An arginine on a strand of the target lies between an aspartate and a glutamate, among the residues facing an antibody Fv. The target is a ParB/Sulfiredoxin domain-containing protein from a Betaproteobacteria bacterium, possibly a single domain of it. All structures and binding outcomes here are computed, and none comes from an assay.

Target: MRLERIRCTDISPDPRGGRYQSQQSDALADSIRLHGVLRPVLLRASSDGYVIVHGERRWRAAQSLGLEAIPALIVQDFPRSA

Starting Fv: VH: EVQLQESGPSLVKPSQTLSLTCSVTGDSVTTGYWNWIRKFPGNKLEYMGYINTVGRTFYNPSLESRISITRDTSKNQYYLQLNSVTTEDTATYFCARDDYNTNRQYWGQGTTLTVSS VL: QAVVTQESALTTSPGETVTLTCRSSTGAVTIGHPANWVQEKPDHLFTGLIGGTSNRYPGVPARFSGSLIGDKAALTITGAQTEDEAIYFCALRYGKLRVFGGGTKLTVL

Predicted complex (target, then binder):
């Protein structure tokens, strides 16, 4: 597990996860505007780049606010029954 | 201090492949975003692509059929390969790093490559 | 493909405030198109100034600032100095792609 700042454009939603519903929070957006993303998102590295595991609202808010990169904890996903 | 240095031939013939090396000192090529950028005669800059921290690449769509960016972590180098060159590929080529962990950007000195018969 | 446009040349004097702009052919430059400003001095000496539209890189003098002004990205030099005479390029990001403008030659007389 590795802490690193990753470009928002390199991150993808989890294709196997639940349906994402966009919610705008003025408080979250204001906090990100003033301080950036303070708590790292959780990503898994895959063949296609980085997939969001945790923190999708922070990632989407950061992207809409024009932050180029966000702090992330990166884990390697193991192949299932491969 | 982090330093980047381009190297490679100064002359390549049309239809050949150009190959350039960026040698990195002061930090690992496995951290940050590692770019290739070129400056044409007439002072136009073109972004060519990057290799990221886990070795994934992105290429400018205008070059996608011809470009390859790779790295060698044991030599702390990353590379540009551009196939099937024409005189329109004559430019000064730069390697550059974006490091979002330290909020820094580094540029090499550039190396001029001419495509000519 | 998007075209990024900058003033070709600007002239200022020491101590004055000058603003360079960076416009997108696709419409207004927004926070979704992060701007990167770089300075070029003779012999291909490139130095990054600003990333992410407004984030000044360490060691860059505080007189340099980046922002959005109207529908453009902007680099403002507050209290220009003679050593600021250079060519300034902006690049806007569209997803993973950077697109550079044509550069602005700044003269400080």
């Amino acid at each position: 597990m590795r802490l690193e700042r990753i470009r928002c454009t390199d991150i993808s939603p989890d294709p196997r996860g639940g349906r994402y519903q966009s919610q705008q929070s003025d408080a979250l957006a204001d906090s990100i505007r003033l301080h950036g993303v303070l708590r790292p998102v959780l990503l898994r590295a895959s063949s296609d780049g980085y997939v969001i595991v945790h923190g999708e609202r922070r990632w989407r808010a950061a992207q809409s606010l024009g932050l180029e990169a966000i702090p992330a904890l990166i884990v390697q996903d193991f192949p299932r029954s491969a | 201090e982090v330093q980047l240095q381009e190297s490679g031939p100064s002359l390549v013939k049309p239809s050949q492949t150009l190959s350039l090396t960026c040698s990195v000192t002061g930090d690992s090529v496995t951290t940050g975003y590692w770019n290739w950028i070129r400056k044409f005669p007439g002072n136009k800059l073109e972004y060519m692509g990057y290799i990221n921290t886990v070795g994934r690449t992105f290429y400018n769509p205008s070059l996608e059929s011809r470009i390859s960016i790779t790295r060698d972590t044991s030599k702390n180098q990353y590379y540009l390969q551009l196939n099937s060159v024409t005189t329109e590929d004559t430019a000064t080529y730069f390697c550059a790093r974006d490091d979002y962990n330290t909020n820094r950007q580094y540029w090499g000195q550039g190396t001029t490559l001419t495509v000519s018969s | 493909q998007a075209v990024v446009t900058q003033e070709s040349a600007l002239t200022t004097s020491p101590g004055e405030t000058v603003t360079l702009t960076c416009r997108s052919s696709t419409g207004a430059v927004t926070i979704g198109h992060p701007a990167n400003w770089v300075q070029e001095k003779p012999d291909h000496l490139f130095t990054g100034l600003i990333g992410g539209t407004s984030n000044r890189y360490p060691g860059v003098p505080a007189r340099f600032s980046g922002s959005l002004i109207g529908d453009k990205a902007a680099l403002t030099i507050t209290g220009a100095q003679t050593e600021d005479e250079a060519i300034y390029f902006c690049a806007l990001r569209y997803g993973k792609l950077r697109v550079f403008g044509g550069g602005t030659k700044l003269t400080v007389l």

Numbering is sequential along each chain. Binder residues carry VH or VL, and all others belong to the target. At the start, that arginine, R7, meets VH Y33, VH D98, VH Y100 and VL R93, with VL R98 nearby. Each step modifies the reference, the best design so far, and is compared with it.

The first step, VH V54I, is expected to enhance affinity greatly. Valine in CDR-H2 touches only target Y50, whereas isoleucine also reaches A45 and G49, probably filling that nonpolar patch better. VH N52 also gains a hydrogen bond to D10. This design becomes the reference.

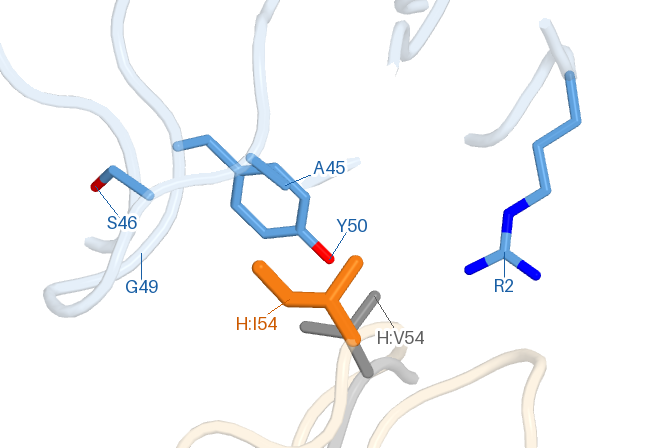
VH V54I near target A45, G49 and Y50, with the old side chain gray, the new one orange and the target blue. Throughout, dashed lines are the polar contacts of just the one model drawn; the description keeps to bonds found in a majority of the models.

For VH Y50M, the predicted effect is negative. This CDR-H2 tyrosine hydrogen-bonds to D10, while methionine has no hydroxyl to offer and only grazes R7. The reference keeps tyrosine.

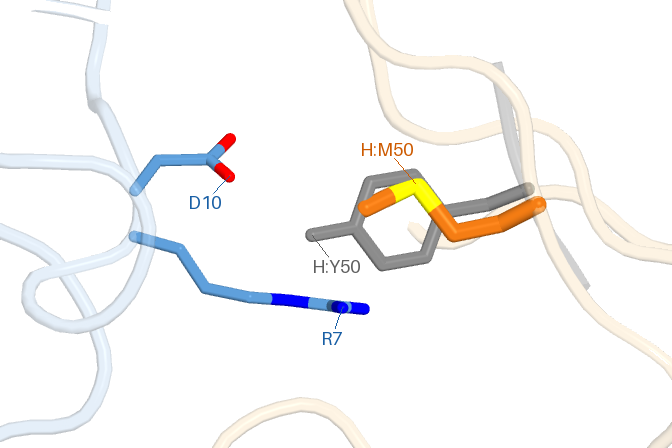
VH Y50M with target R7 and D10.

VL P34F is predicted to be advantageous. Proline in CDR-L1 lies against E68, and phenylalanine extends that contact to L67. The broader hydrophobic surface plausibly outweighs the packing lost by VL I31 on L65 and VL R93 on E68. The substitution is carried forward.

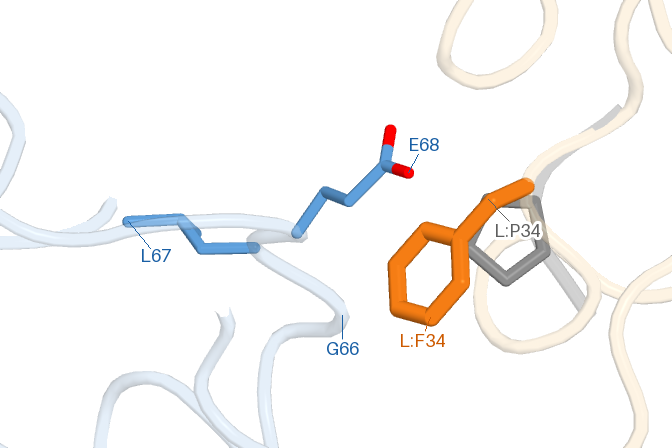
VL P34F beside target G66, L67 and E68.

VL F34L is expected to reduce affinity sharply. Leucine keeps E68 and touches G66 but gives up L67. Hydrophobicity alone seems insufficient here, and phenylalanine stays.

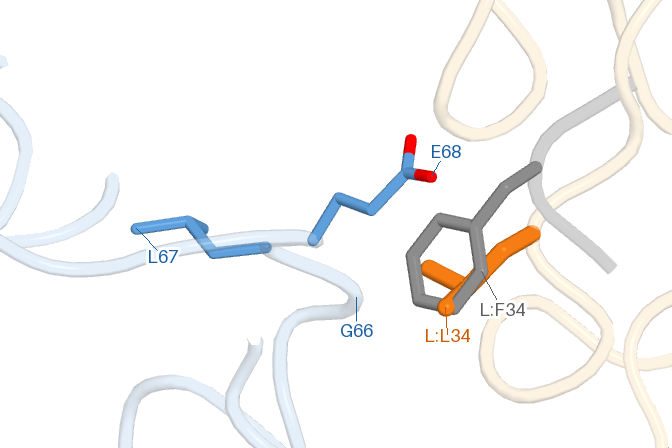
VL F34L with target G66, L67 and E68.

Together, VH Y50D/VL G95N are expected to hurt. The aspartate abandons D10 for a salt bridge with R7, while VH D98 loses its own bridge and VH Y100 its hydrogen bond to R7. The new charge may simply displace existing partners. VL position 95 hardly reaches T9 either way, but the substitutions are not separated, and neither is kept.

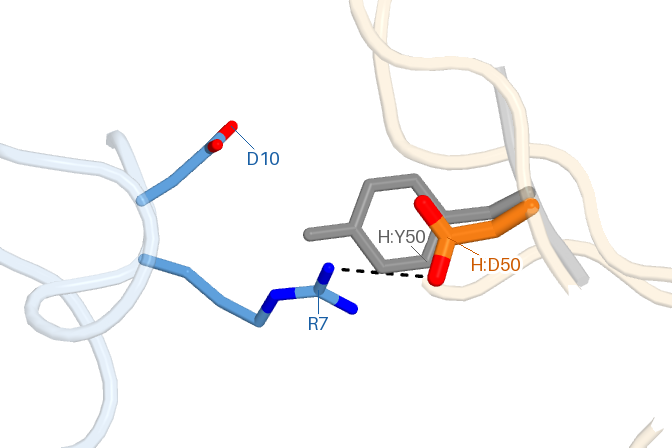
VH Y50D near target R7 and D10.

VH Y100N is predicted to be severely damaging. The CDR-H3 tyrosine rests against R5, R7, E68 and A69 and hydrogen-bonds to R7 and E68. Asparagine retains only the A69 contact, apparently too short to span this surface.

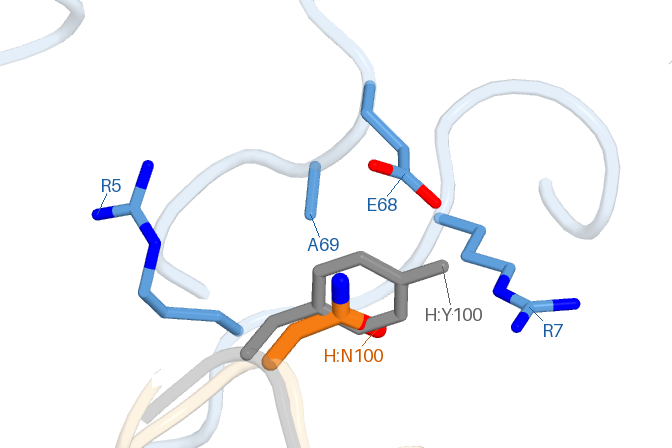
VH Y100N among target R5, R7, E68 and A69.

With VH Y33T/Y50N, the predicted effect is strongly negative. Both tyrosines hydrogen-bond to D10, and VH Y33 in CDR-H1 also engages the backbone and side chain of R7. The variant cannot be placed reliably on the target, so its contacts are unknown, though shorter side chains may well fail to reach these partners.

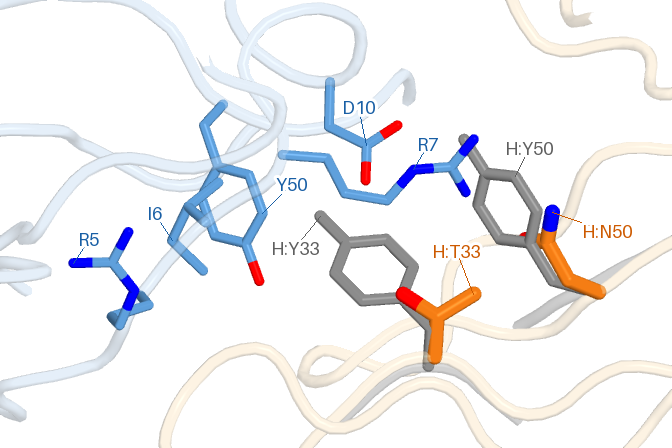
VH Y33T/Y50N with target R5, I6, R7, D10 and Y50.

VL F34V is expected to hurt considerably. Valine touches only E68. Like leucine and proline, it misses L67, which supports the idea that the ring's reach matters.

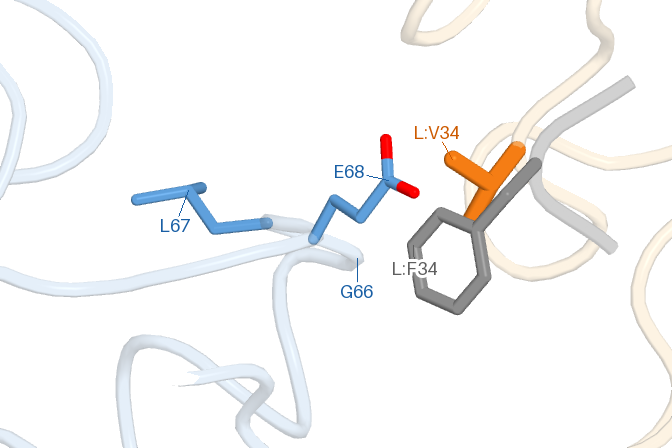
VL F34V next to target G66, L67 and E68.

The pair VL F34L/K96R is predicted to be very damaging. Leucine again trades L67 for G66. In CDR-L3, arginine preserves lysine's contact with T9 and adds a hydrogen bond to the D48 backbone, but E68 loses its bonds to VH Y100 and VL R93. VL F34L already fares badly alone, so we learn only that arginine does not rescue it.

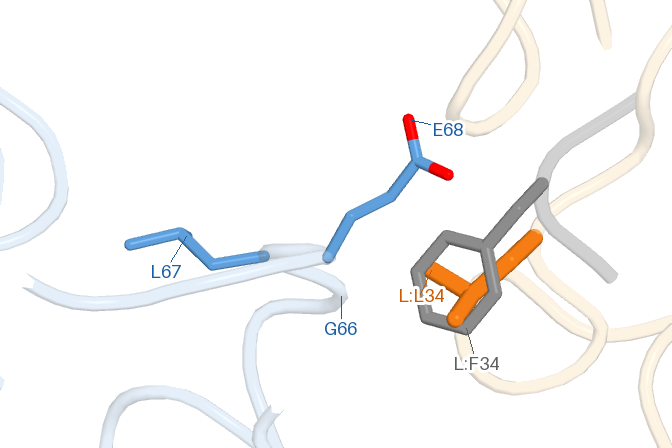
VL F34L against target G66, L67 and E68.

VH N52S is expected to reduce affinity markedly. Asparagine in CDR-H2 hydrogen-bonds to D10 and leans on target Y50. Serine loses the bond and scarcely meets the ring, and VH Y50 stops packing against D10. New contacts from VL K96 and VH N101 evidently do not compensate.

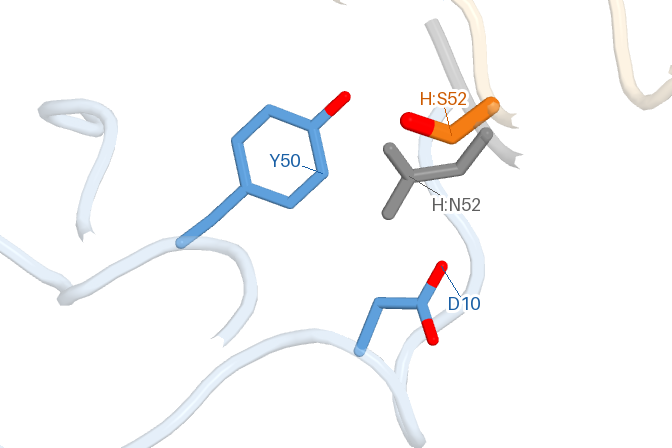
VH N52S with target D10 and Y50.

VH T53S/VL R98W is expected to help. Serine keeps threonine's hydrogen bonding to target Y50, exchanges packing on E4 for a hydrogen bond, and gives up a backbone bond to R2. Tryptophan in CDR-L3 makes little contact but removes a positive charge near R7, which may relieve repulsion. Either substitution could be responsible, and both enter the reference.

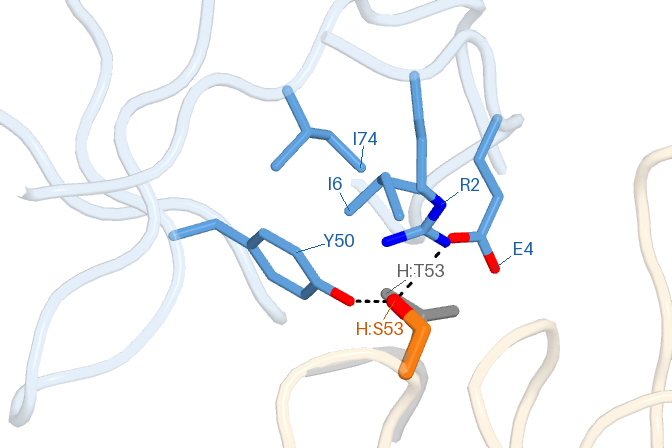
VH T53S near target R2, E4, I6, Y50 and I74.

The predicted effect of VH G32L/VL G95I is negative. Isoleucine gains packing on T9, but leucine in CDR-H1 loses the glycine's backbone hydrogen bond to E4, and VH N101 no longer packs on E4. Bulk may disturb the close approach to this strand, although the pair leaves the cause open. Both glycines remain.

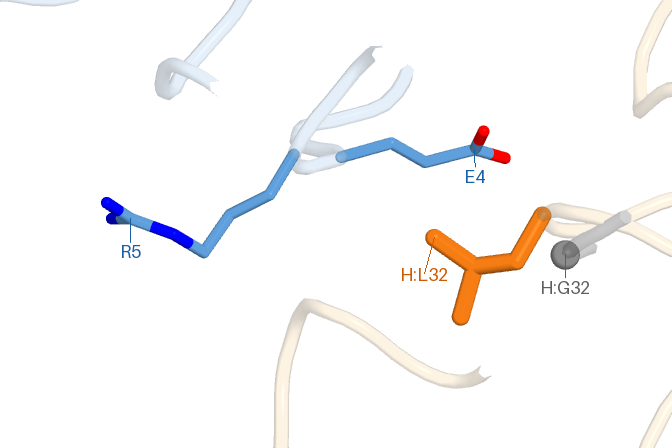
VH G32L beside target E4 and R5.

VH S53T/I54L is expected to reduce affinity substantially. Threonine still bonds to E4 but loses the hydrogen bonding to target Y50, while leucine keeps A45 and target Y50 but misses G49. Since threonine served in earlier references, leucine's different branching is a reasonable suspect, though it is not tested alone.

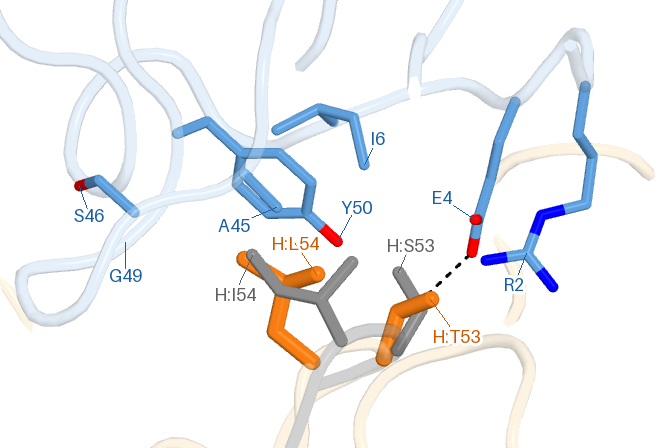
VH S53T/I54L with target R2, E4, I6, A45, S46, G49 and Y50.

VL I31L is predicted to be tolerated, with essentially no change. Isoleucine in CDR-L1 packs against G66, whereas leucine only brushes L65 and G66. This contact seems to contribute little, and the reference is unchanged.

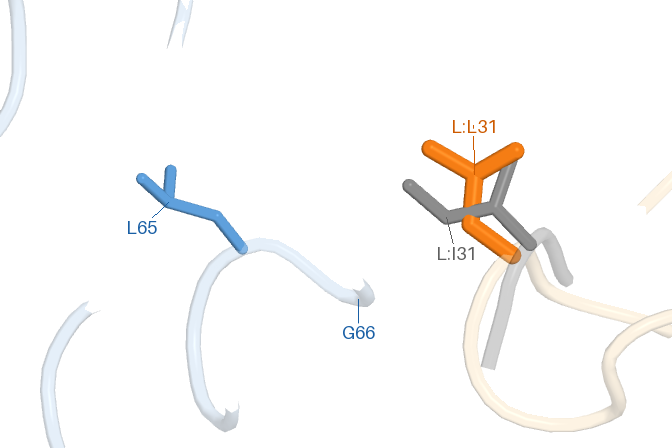
VL I31L near target L65 and G66.

For VH Y100P, the predicted effect is strongly negative. Proline, like asparagine, holds on only to A69, and VL R93 also loses its packing on R7. Without the aromatic ring and hydroxyl, R7 and E68 are probably left poorly covered.

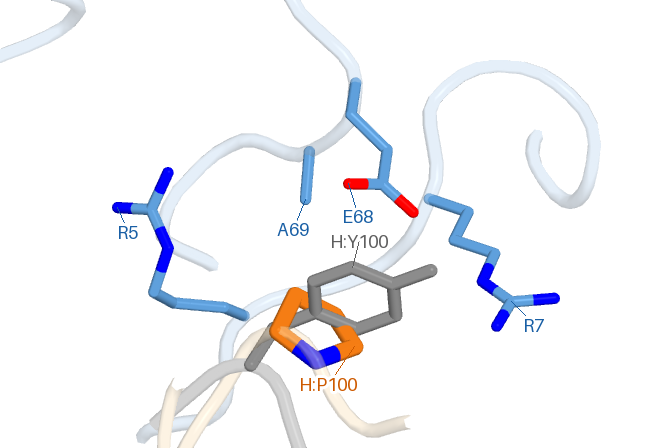
VH Y100P with target R5, R7, E68 and A69.

VH Y100R is expected to hurt badly. No dependable binding arrangement emerges to compare with the tyrosine's contacts. Arginine is long and might pair with E68, but it lacks the aromatic ring and would bring positive charge close to R5 and R7.

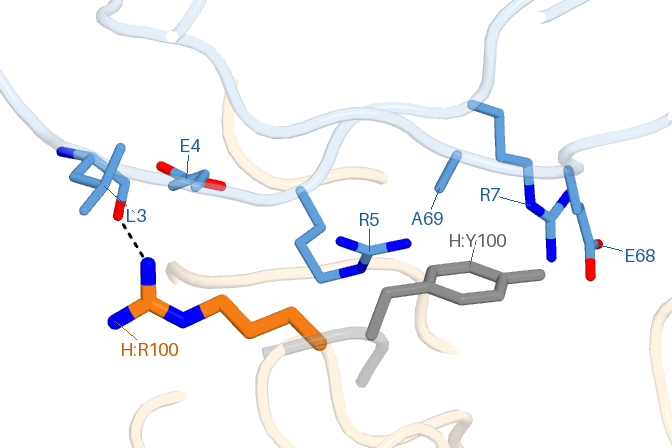
VH Y100R near target L3, E4, R5, R7, E68 and A69.

VH N101D is predicted to be neutral. Aspartate preserves the CDR-H3 asparagine's packing on E4 and hydrogen bond to the R5 backbone. Added contact with R5 may offset the like charge next to E4. Asparagine stays.

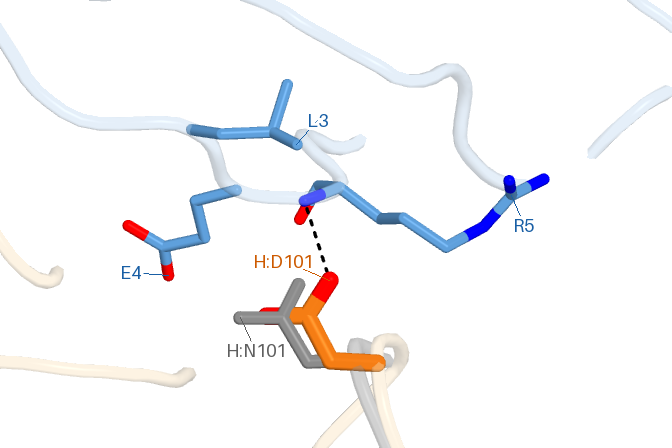
VH N101D beside target L3, E4 and R5.

VH D98W/Y100P is predicted to be highly damaging. It removes both the aspartate that forms a salt bridge with R7 and the tyrosine that covers R7, and the modelled position of the Fv becomes uncertain. VH Y100P is already harmful alone, so the tryptophan's share is unknown.

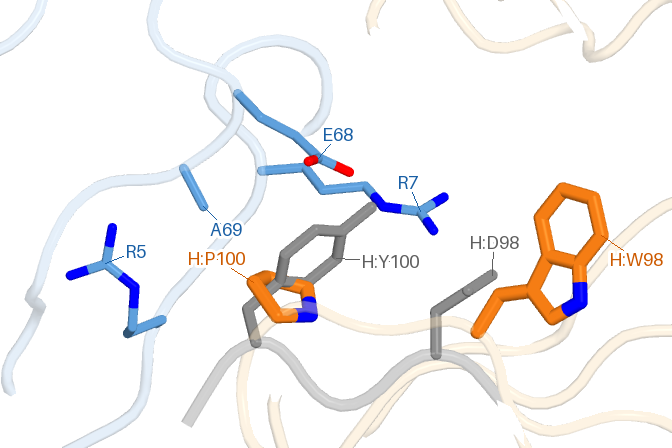
VH D98W/Y100P with target R5, R7, E68 and A69.

The best design overall carries VH T53S/V54I and VL P34F/R98W. Its interface is confidently modelled, and it is expected to bind much better than the starting Fv.

Final Fv: VH: EVQLQESGPSLVKPSQTLSLTCSVTGDSVTTGYWNWIRKFPGNKLEYMGYINSIGRTFYNPSLESRISITRDTSKNQYYLQLNSVTTEDTATYFCARDDYNTNRQYWGQGTTLTVSS VL: QAVVTQESALTTSPGETVTLTCRSSTGAVTIGHFANWVQEKPDHLFTGLIGGTSNRYPGVPARFSGSLIGDKAALTITGAQTEDEAIYFCALRYGKLWVFGGGTKLTVL

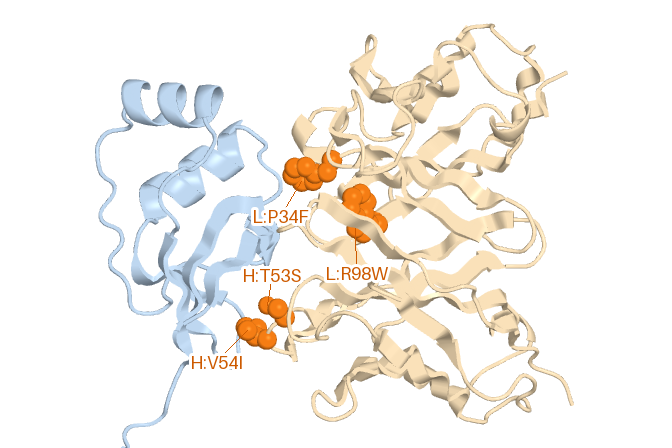
The final complex, with the target pale blue, the binder pale orange and the side chains that differ from the start as orange spheres.

The predictions favor a binder built around target R7, D10 and E68. Tyrosine at VH 100 spans R7 and E68, while VH D98 and VL R93 supply their respective opposite charges. D10 appears to want hydrogen-bond donors with enough reach, here VH Y33, VH Y50 and VH N52. On either side, shape matters: isoleucine at VH 54 suits the patch of A45, G49 and target Y50, and phenylalanine at VL 34 reaches L67. Serine at VH 53 and an uncharged residue at VL 98 are favored as a pair, while VL 31 and VH 101 tolerate the conservative substitutions tried.

The same predictions argue against replacing the central tyrosines, shortening VH N52 or putting an aliphatic residue at VL 34. More tentatively, avoid bulk at VH 32 and additional positive charge near R7.